# Nanobody design against Streptomyces RelE

The target was RelE from Streptomyces, the mRNA-degrading toxin of the RelBE toxin-antitoxin system.

Target sequence: MSRYRIQYAGEAEKVRNQMPTAFRARFDAAMASTLGNDPYGHGSRPAVPGQEPTRRHATVAGAIVRYYVGGSPSLVVTAVKIIHG

Starting nanobody: QVQLQESGGGLVQAGGSLRLSCVASGRTSELDSRVWFRQAPGKERKFVAAILDEVTHYAESVKGRFTISRDNAKNTVHLQMNSLKPEDTAVYYCHSQPEGSYGYYWGKGTQVTVSS

Predicted structure:
């Protein structure tokens, strides 16, 4: 069980639902094992340097994810944009 | 509507360089990303490099060799590909997914062939 709950909102939810089944399984596992445990690690960067440090980008399983980090007590990662091939 | 057009592909020997361009036209104000993917024959389309917002991203296989850059005045994104290898051979596609839209825009692709 990851430290952060992963949720998908807006366009990211639609993109994830449209992923091919095998890729979605790998993507879900990677989200949990990387951003779910350390949403500031794994190559994570602020979407706009110097602003909104909890609004972030990372690459997960070859997909680019823009997400927000909710800290204690919520501990949630909310993906809002996913770009994959 | 947005149209994406790639150019700059070609045949090059290993160790050489190519520069790809992706020009966007139409309702480009909605674009917050420009992404390069590539697809070799018989393989899945794979991510190469992207600009999303102000942040660049690279696949591990191309880090240090490829550079993505943006010319906002021309609605153009470039992919500078140096130290090319035969495994970089693929059709390279430009892609964008506009903010607040469900549209997925793909160019027709440009062939890159790297001979040994």

The site centered on RelE strands carrying basic Arg55, Arg66 and Lys81 alongside His57, Ile64 and Ile83. Bordering them were the Arg45 to Pro49 loop, the C-terminus and helical Glu11.

Numbering is sequential along each chain and follows no antibody scheme. All structures and binding outcomes here were computed, not measured. Mutations always refer to the binder.

## The basic patch and the CDR loops

Trial 1 changed Asp32 to Ser in CDR1 and Leu52 to Arg in CDR2. Computed binding was far weaker than for the starting design. Asp32 had formed salt bridges with target Arg66 and Lys81, while Leu52 had rested against both, plus His57 and Ile83. No reliable pose emerged. Both mutations made the binder more positive beside basic residues, a plausible cause, but their effects were not separated.

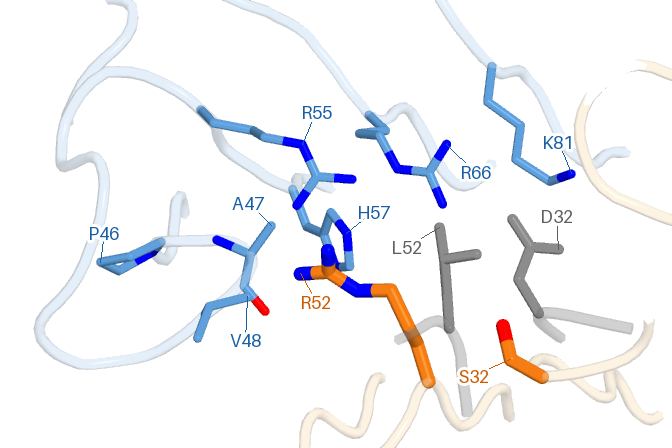
Asp32 to Ser and Leu52 to Arg overlaid on the earlier pose, with old side chains gray, new ones orange and target residues, including Arg66 and Lys81, blue. Here and below, any dashes link polar atoms that lie close in one sampled model; only those that persist from model to model count as bonds in the text.

In trial 2, the binder carrying Pro98 to Thr in CDR3 was predicted to outperform the starting design. Proline had only grazed target Glu11 and Lys81, whereas Thr98 made a backbone hydrogen bond to Lys81 as binder Gln97 lost its own. Binder Glu99 also no longer sat near the like charge of target Glu11. Removing proline may have let the loop settle better, and this became the current lead.

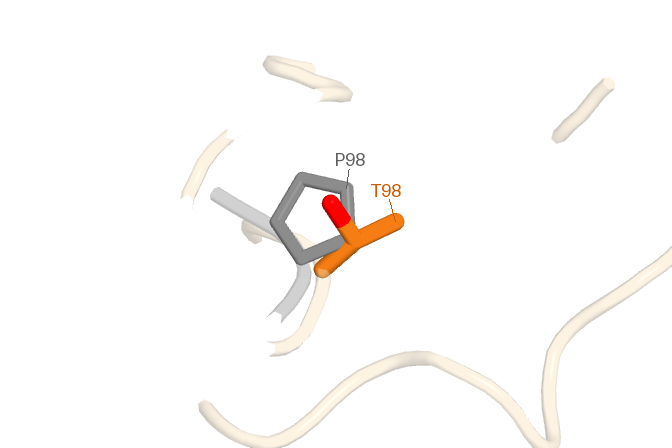
Pro98 to Thr, with no target residue near enough to draw.

Trial 3 changed Asp53 to Leu and Glu54 to Ile in CDR2. The expected effect on affinity was severely detrimental. Asp53 had made a salt bridge with target Arg66 and a hydrogen bond to target His57, while Glu54 had no steady partner. The variant could not be placed confidently. Losing the aspartate's polar contacts was the likelier cause, though neither mutation was isolated.

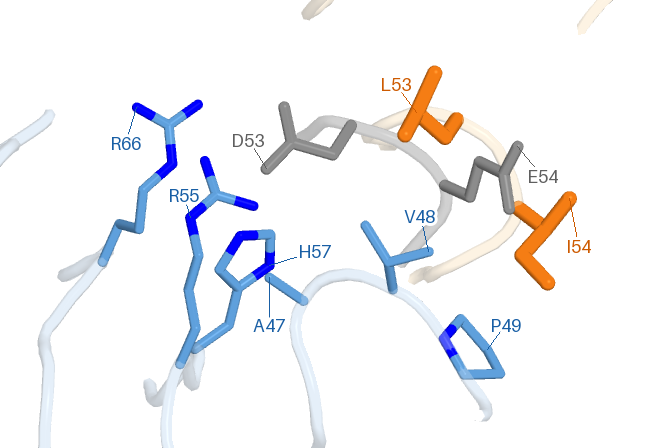
Asp53 to Leu and Glu54 to Ile overlaid on the earlier pose, near target Val48, Arg55, His57 and Arg66.

In trial 4, the modelled effect of Gln97 to Asp with Ser101 to Gly was favorable. In CDR3, position 97 traded packing against target Ile83 for a salt bridge with Lys81, despite lying near acidic Glu11. Position 101 exchanged a hydrogen bond to target Lys81 for a backbone one to Glu11. Binder Thr98 lost its bond to Lys81, but Glu54 gained a backbone-to-backbone bond with target Ala47. Both mutations entered the current lead, sharing the credit.

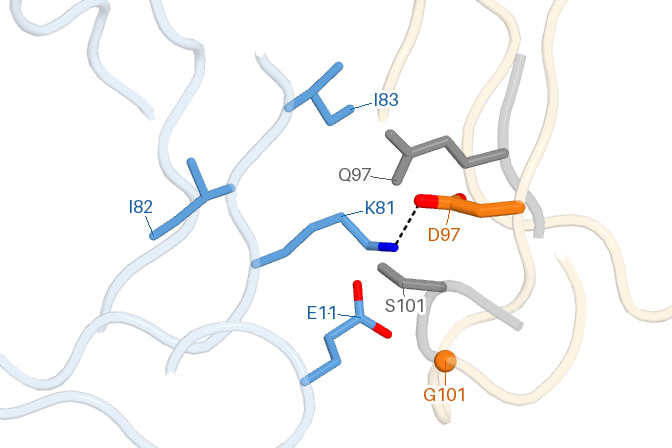
Gln97 to Asp and Ser101 to Gly beside target Glu11, Lys81 and Ile83.

## CDR2 along the target's loop and histidine

Trial 5, Val55 to Ile, likely made the binder looser than the current lead. Valine had touched target Ala47 and His57; isoleucine touched Arg45 and His57 instead. The backbone bond between binder Glu54 and target Ala47 disappeared, suggesting that the extra nonpolar bulk disturbed the fit between the loops.

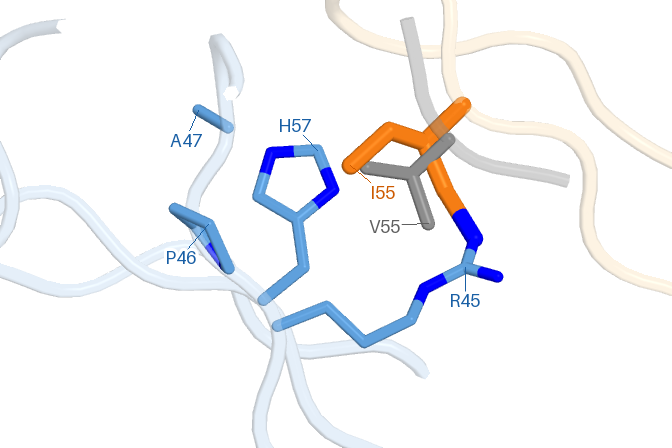
Val55 to Ile beside target Arg45, Pro46, Ala47 and His57.

Trial 6 paired Asp53 to Glu with His57 to Trp, which, if adopted, was expected to weaken binding. Glu53 kept the salt bridges to target Arg55 and Arg66, and Trp57 reached additional residues, target Arg45 and Ala58. However, both positions lost their hydrogen bonds to target His57, and binder Glu54 lost its backbone bond. Broader packing apparently did not compensate.

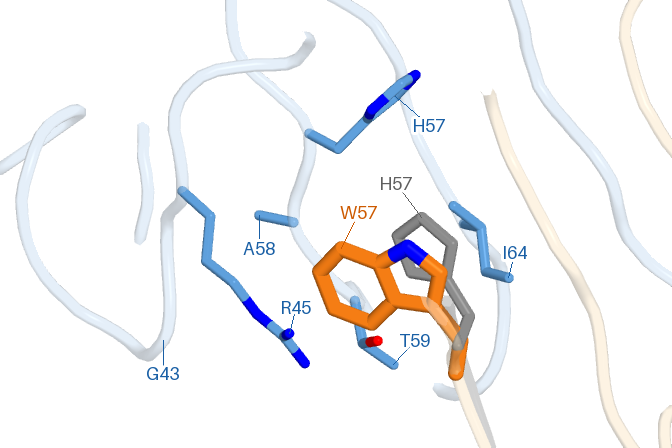
His57 to Trp beside target Arg45, His57, Ala58 and Ile64.

Computed binding for trial 7, Glu54 to Trp, was essentially unaltered. Tryptophan still lay against target Val48 but lost the backbone bond to Ala47, while binder Gly100 gained one to target Glu11. These changes may have offset each other, and the current lead kept Glu54.

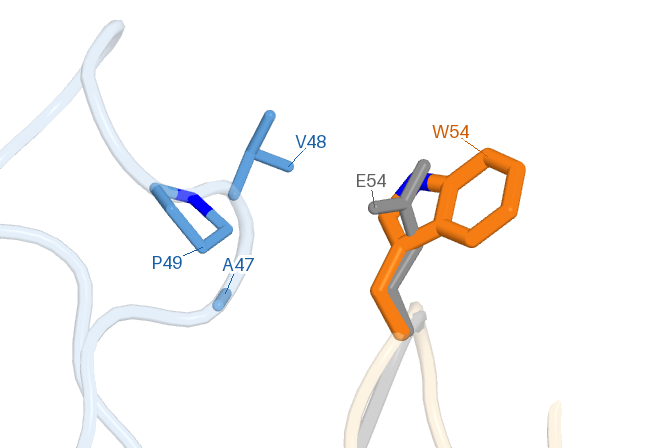
Glu54 to Trp beside target Ala47, Val48 and Pro49.

In trial 8, the binder carrying His57 to Ser was predicted to underperform the current lead. The binder's histidine had hydrogen-bonded to target His57 and nestled against it and Ile64. Serine retained only Ile64 of these partners and bonded to the backbone of target Gly62 in a shifted pose. The histidine ring probably helped set the binder's orientation.

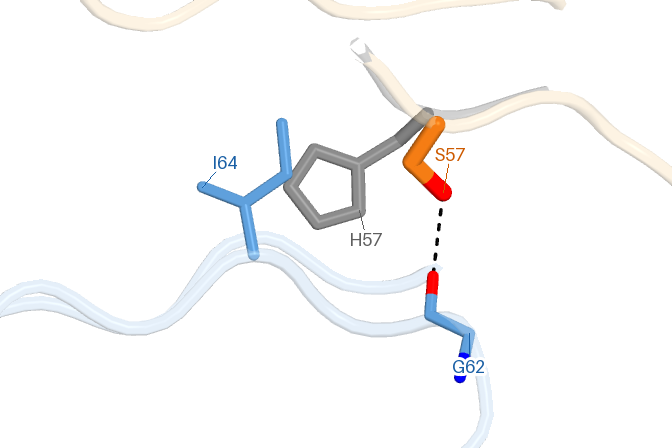
His57 to Ser near target Gly62 and Ile64, with the old binder overlaid on the new pose.

## Aspartates facing the basic patch

Trial 9 changed Asp53 to Ser, with a strongly detrimental effect on predicted affinity. Aspartate had bridged target Arg55 and Arg66 and hydrogen-bonded to His57. The variant had no dependable pose, presumably because a short, neutral hydroxyl could not replace a carboxylate shared between arginines.

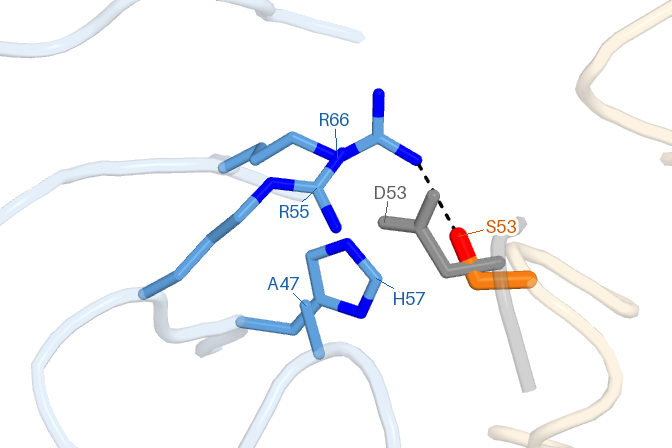
Asp53 to Ser with target Ala47, Arg55, His57 and Arg66.

In trial 10, the effect of Asp32 to Phe on modelled binding was severely detrimental. Aspartate had paired with target Arg66 and Lys81, and no convincing pose remained with phenylalanine. Lost charge, added bulk or both could have been responsible.

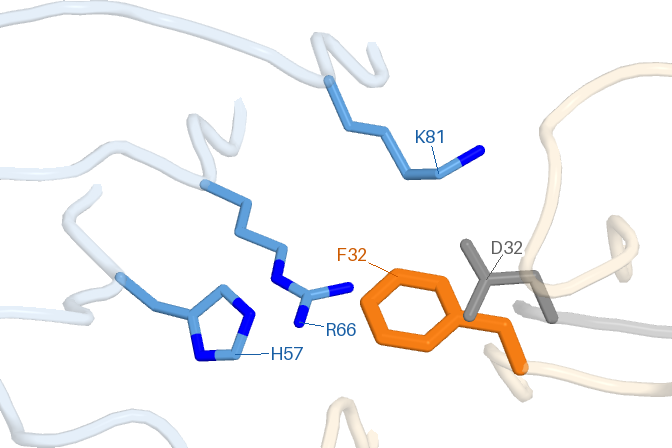
Asp32 to Phe with target His57, Arg66 and Lys81.

Trial 11, Asp32 to Asn with Ala50 to Trp, likely made the binder far looser than the current lead. Asparagine preserved the size of Asp32 but not the charge behind its salt bridges. In CDR2, Ala50 had only brushed target Ile64, and tryptophan may not have fitted there. The pose was unresolved, and neither mutation could be blamed alone.

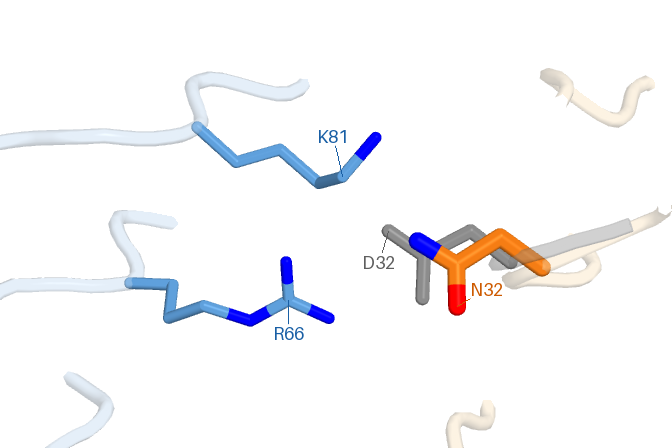
Asp32 to Asn overlaid on the earlier pose, beside target Arg66 and Lys81.

Trial 12 combined Asp32 to Tyr and Asp97 to Val, which was predicted to leave the current lead much the better binder. Both aspartates had formed salt bridges with target Lys81, and Asp32 also with Arg66. No trustworthy pose was found, consistent with the basic patch needing acidic partners.

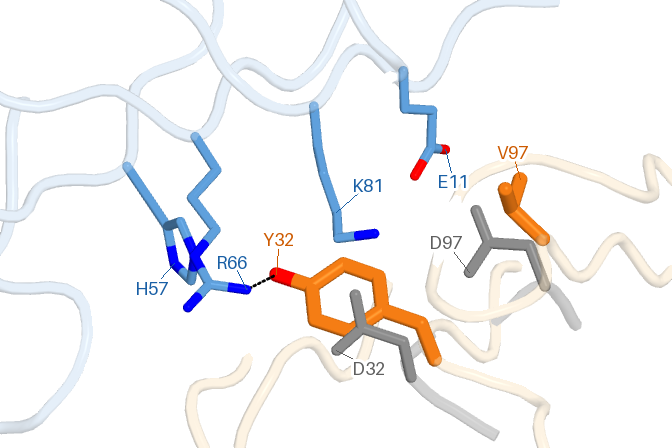
Asp32 to Tyr and Asp97 to Val with target Glu11, Arg66 and Lys81.

## CDR2 across the strand surface

Computed binding for trial 13, Val55 to Tyr with His57 to Leu, was weaker. The binder shifted: position 55 left target Ala47 and His57 for Ala58 and Ile64, while Leu57 met target Ile64, Ile83 and His84. Leucine's side chain could not hydrogen-bond to target His57, which may have contributed.

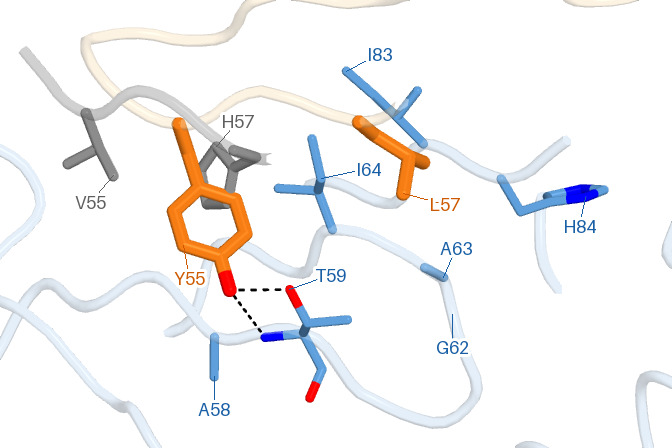
Val55 to Tyr and His57 to Leu beside target Ala58, Ile64, Ile83 and His84.

In trial 14, the binder carrying Leu52 to Arg was predicted to fall far short of the current lead. Leucine had lain against target His57, Arg66 and Lys81, and arginine gave no reliable pose. Charge repulsion was the probable reason. This mutation alone could therefore have accounted for trial 1.

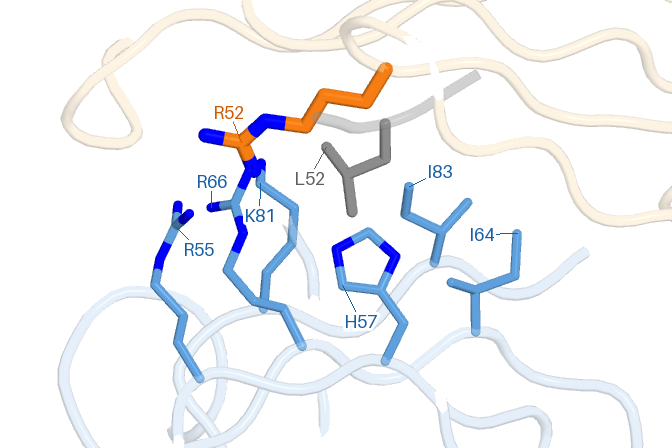
Leu52 to Arg overlaid on the earlier pose, near target His57, Arg66 and Lys81.

Trial 15 changed Leu52 to Phe, and the expected effect on affinity was beneficial. Phenylalanine kept leucine's partners and added target Ile64 and Ile83, although framework Phe37 lost touch with target Gly85. The larger, uncharged ring seemed to cover the hydrophobic surface more fully, and it joined the current lead.

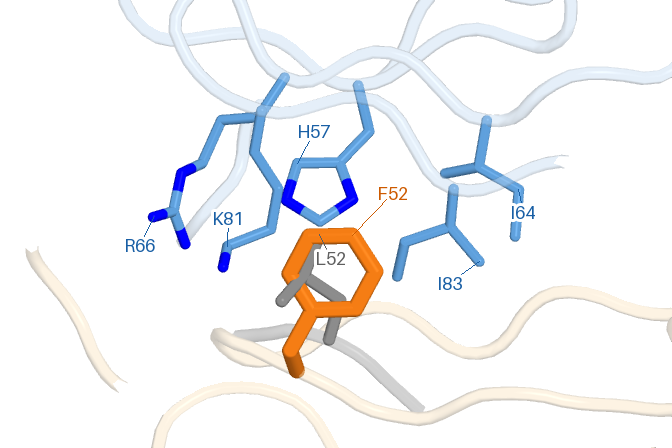
Leu52 to Phe among target His57, Ile64, Arg66, Lys81 and Ile83.

In trial 16, the modelled effect of Phe52 to Leu with Val55 to Asn was favorable. Restoring leucine gave up contact with target Ile64 and Ile83. Where valine had offered only packing, Asn55 hydrogen-bonded to target His57 and the Pro46 backbone, and lay against Arg45. This became the current lead. It differed from the trial 4 design only by Asn55, so that residue accounted for the gain over that design.

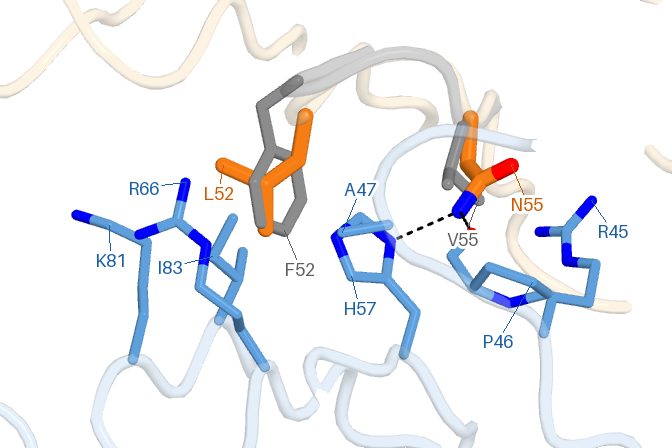
Phe52 to Leu and Val55 to Asn beside target Arg45, Pro46, His57 and Arg66.

Trial 17, Asn55 to Phe with His57 to Ala, likely made the binder looser. Phe55 spread over target Arg45, His57, Ala58 and Ile64, while Ala57 touched only Ile64. Both positions lost their hydrogen bonds and the pose moved, again suggesting that packing was a poor substitute for polar contacts here.

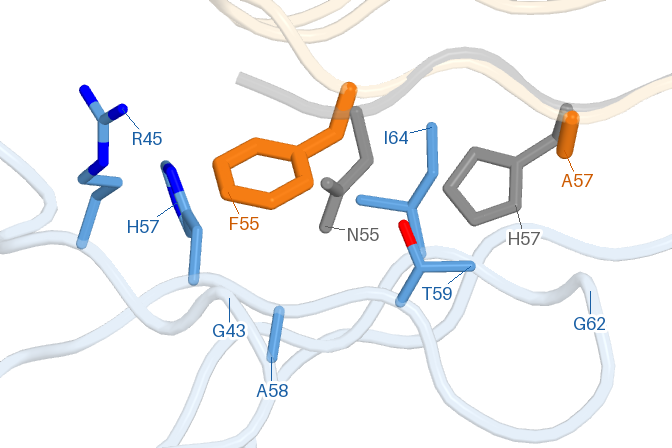
Asn55 to Phe and His57 to Ala near target Arg45, His57 and Ile64, with the old binder overlaid on the new pose.

## The whole interface

The best design came from trial 16 and carried Val55 to Asn, Gln97 to Asp, Pro98 to Thr and Ser101 to Gly. It was predicted to bind far better than the starting nanobody, with a confidently modelled interface.

Final sequence: QVQLQESGGGLVQAGGSLRLSCVASGRTSELDSRVWFRQAPGKERKFVAAILDENTHYAESVKGRFTISRDNAKNTVHLQMNSLKPEDTAVYYCHSDTEGGYGYYWGKGTQVTVSS

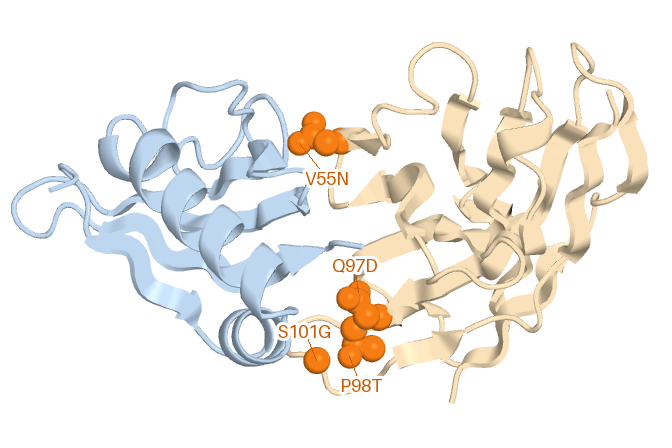
The final complex, with RelE pale blue, the binder pale orange and side chains that differ from the start as orange spheres.

The predictions favored acidic binder residues facing target Arg55, Arg66 and Lys81, above all Asp32 and Asp53. Every variant lacking either charge fared far worse. Binder position 52 suited a hydrophobic side chain, with phenylalanine ahead of leucine, although Phe52 was never tested with Asn55. In CDR3, Thr98 was preferred to proline, and Asp97 and Gly101 helped as a pair.

Around target His57 and the neighboring loop, the predictions favored hydrogen bonding from binder Asn55 and His57, while position 54 tolerated tryptophan. Binder Val35 and Phe47 covered the target's Ile64 and Ile83 surface but were never varied. The changes to avoid, on this computed evidence, were neutralizing Asp32 or Asp53, placing a positive charge at 52, adding nonpolar bulk at 55 and replacing the binder's His57.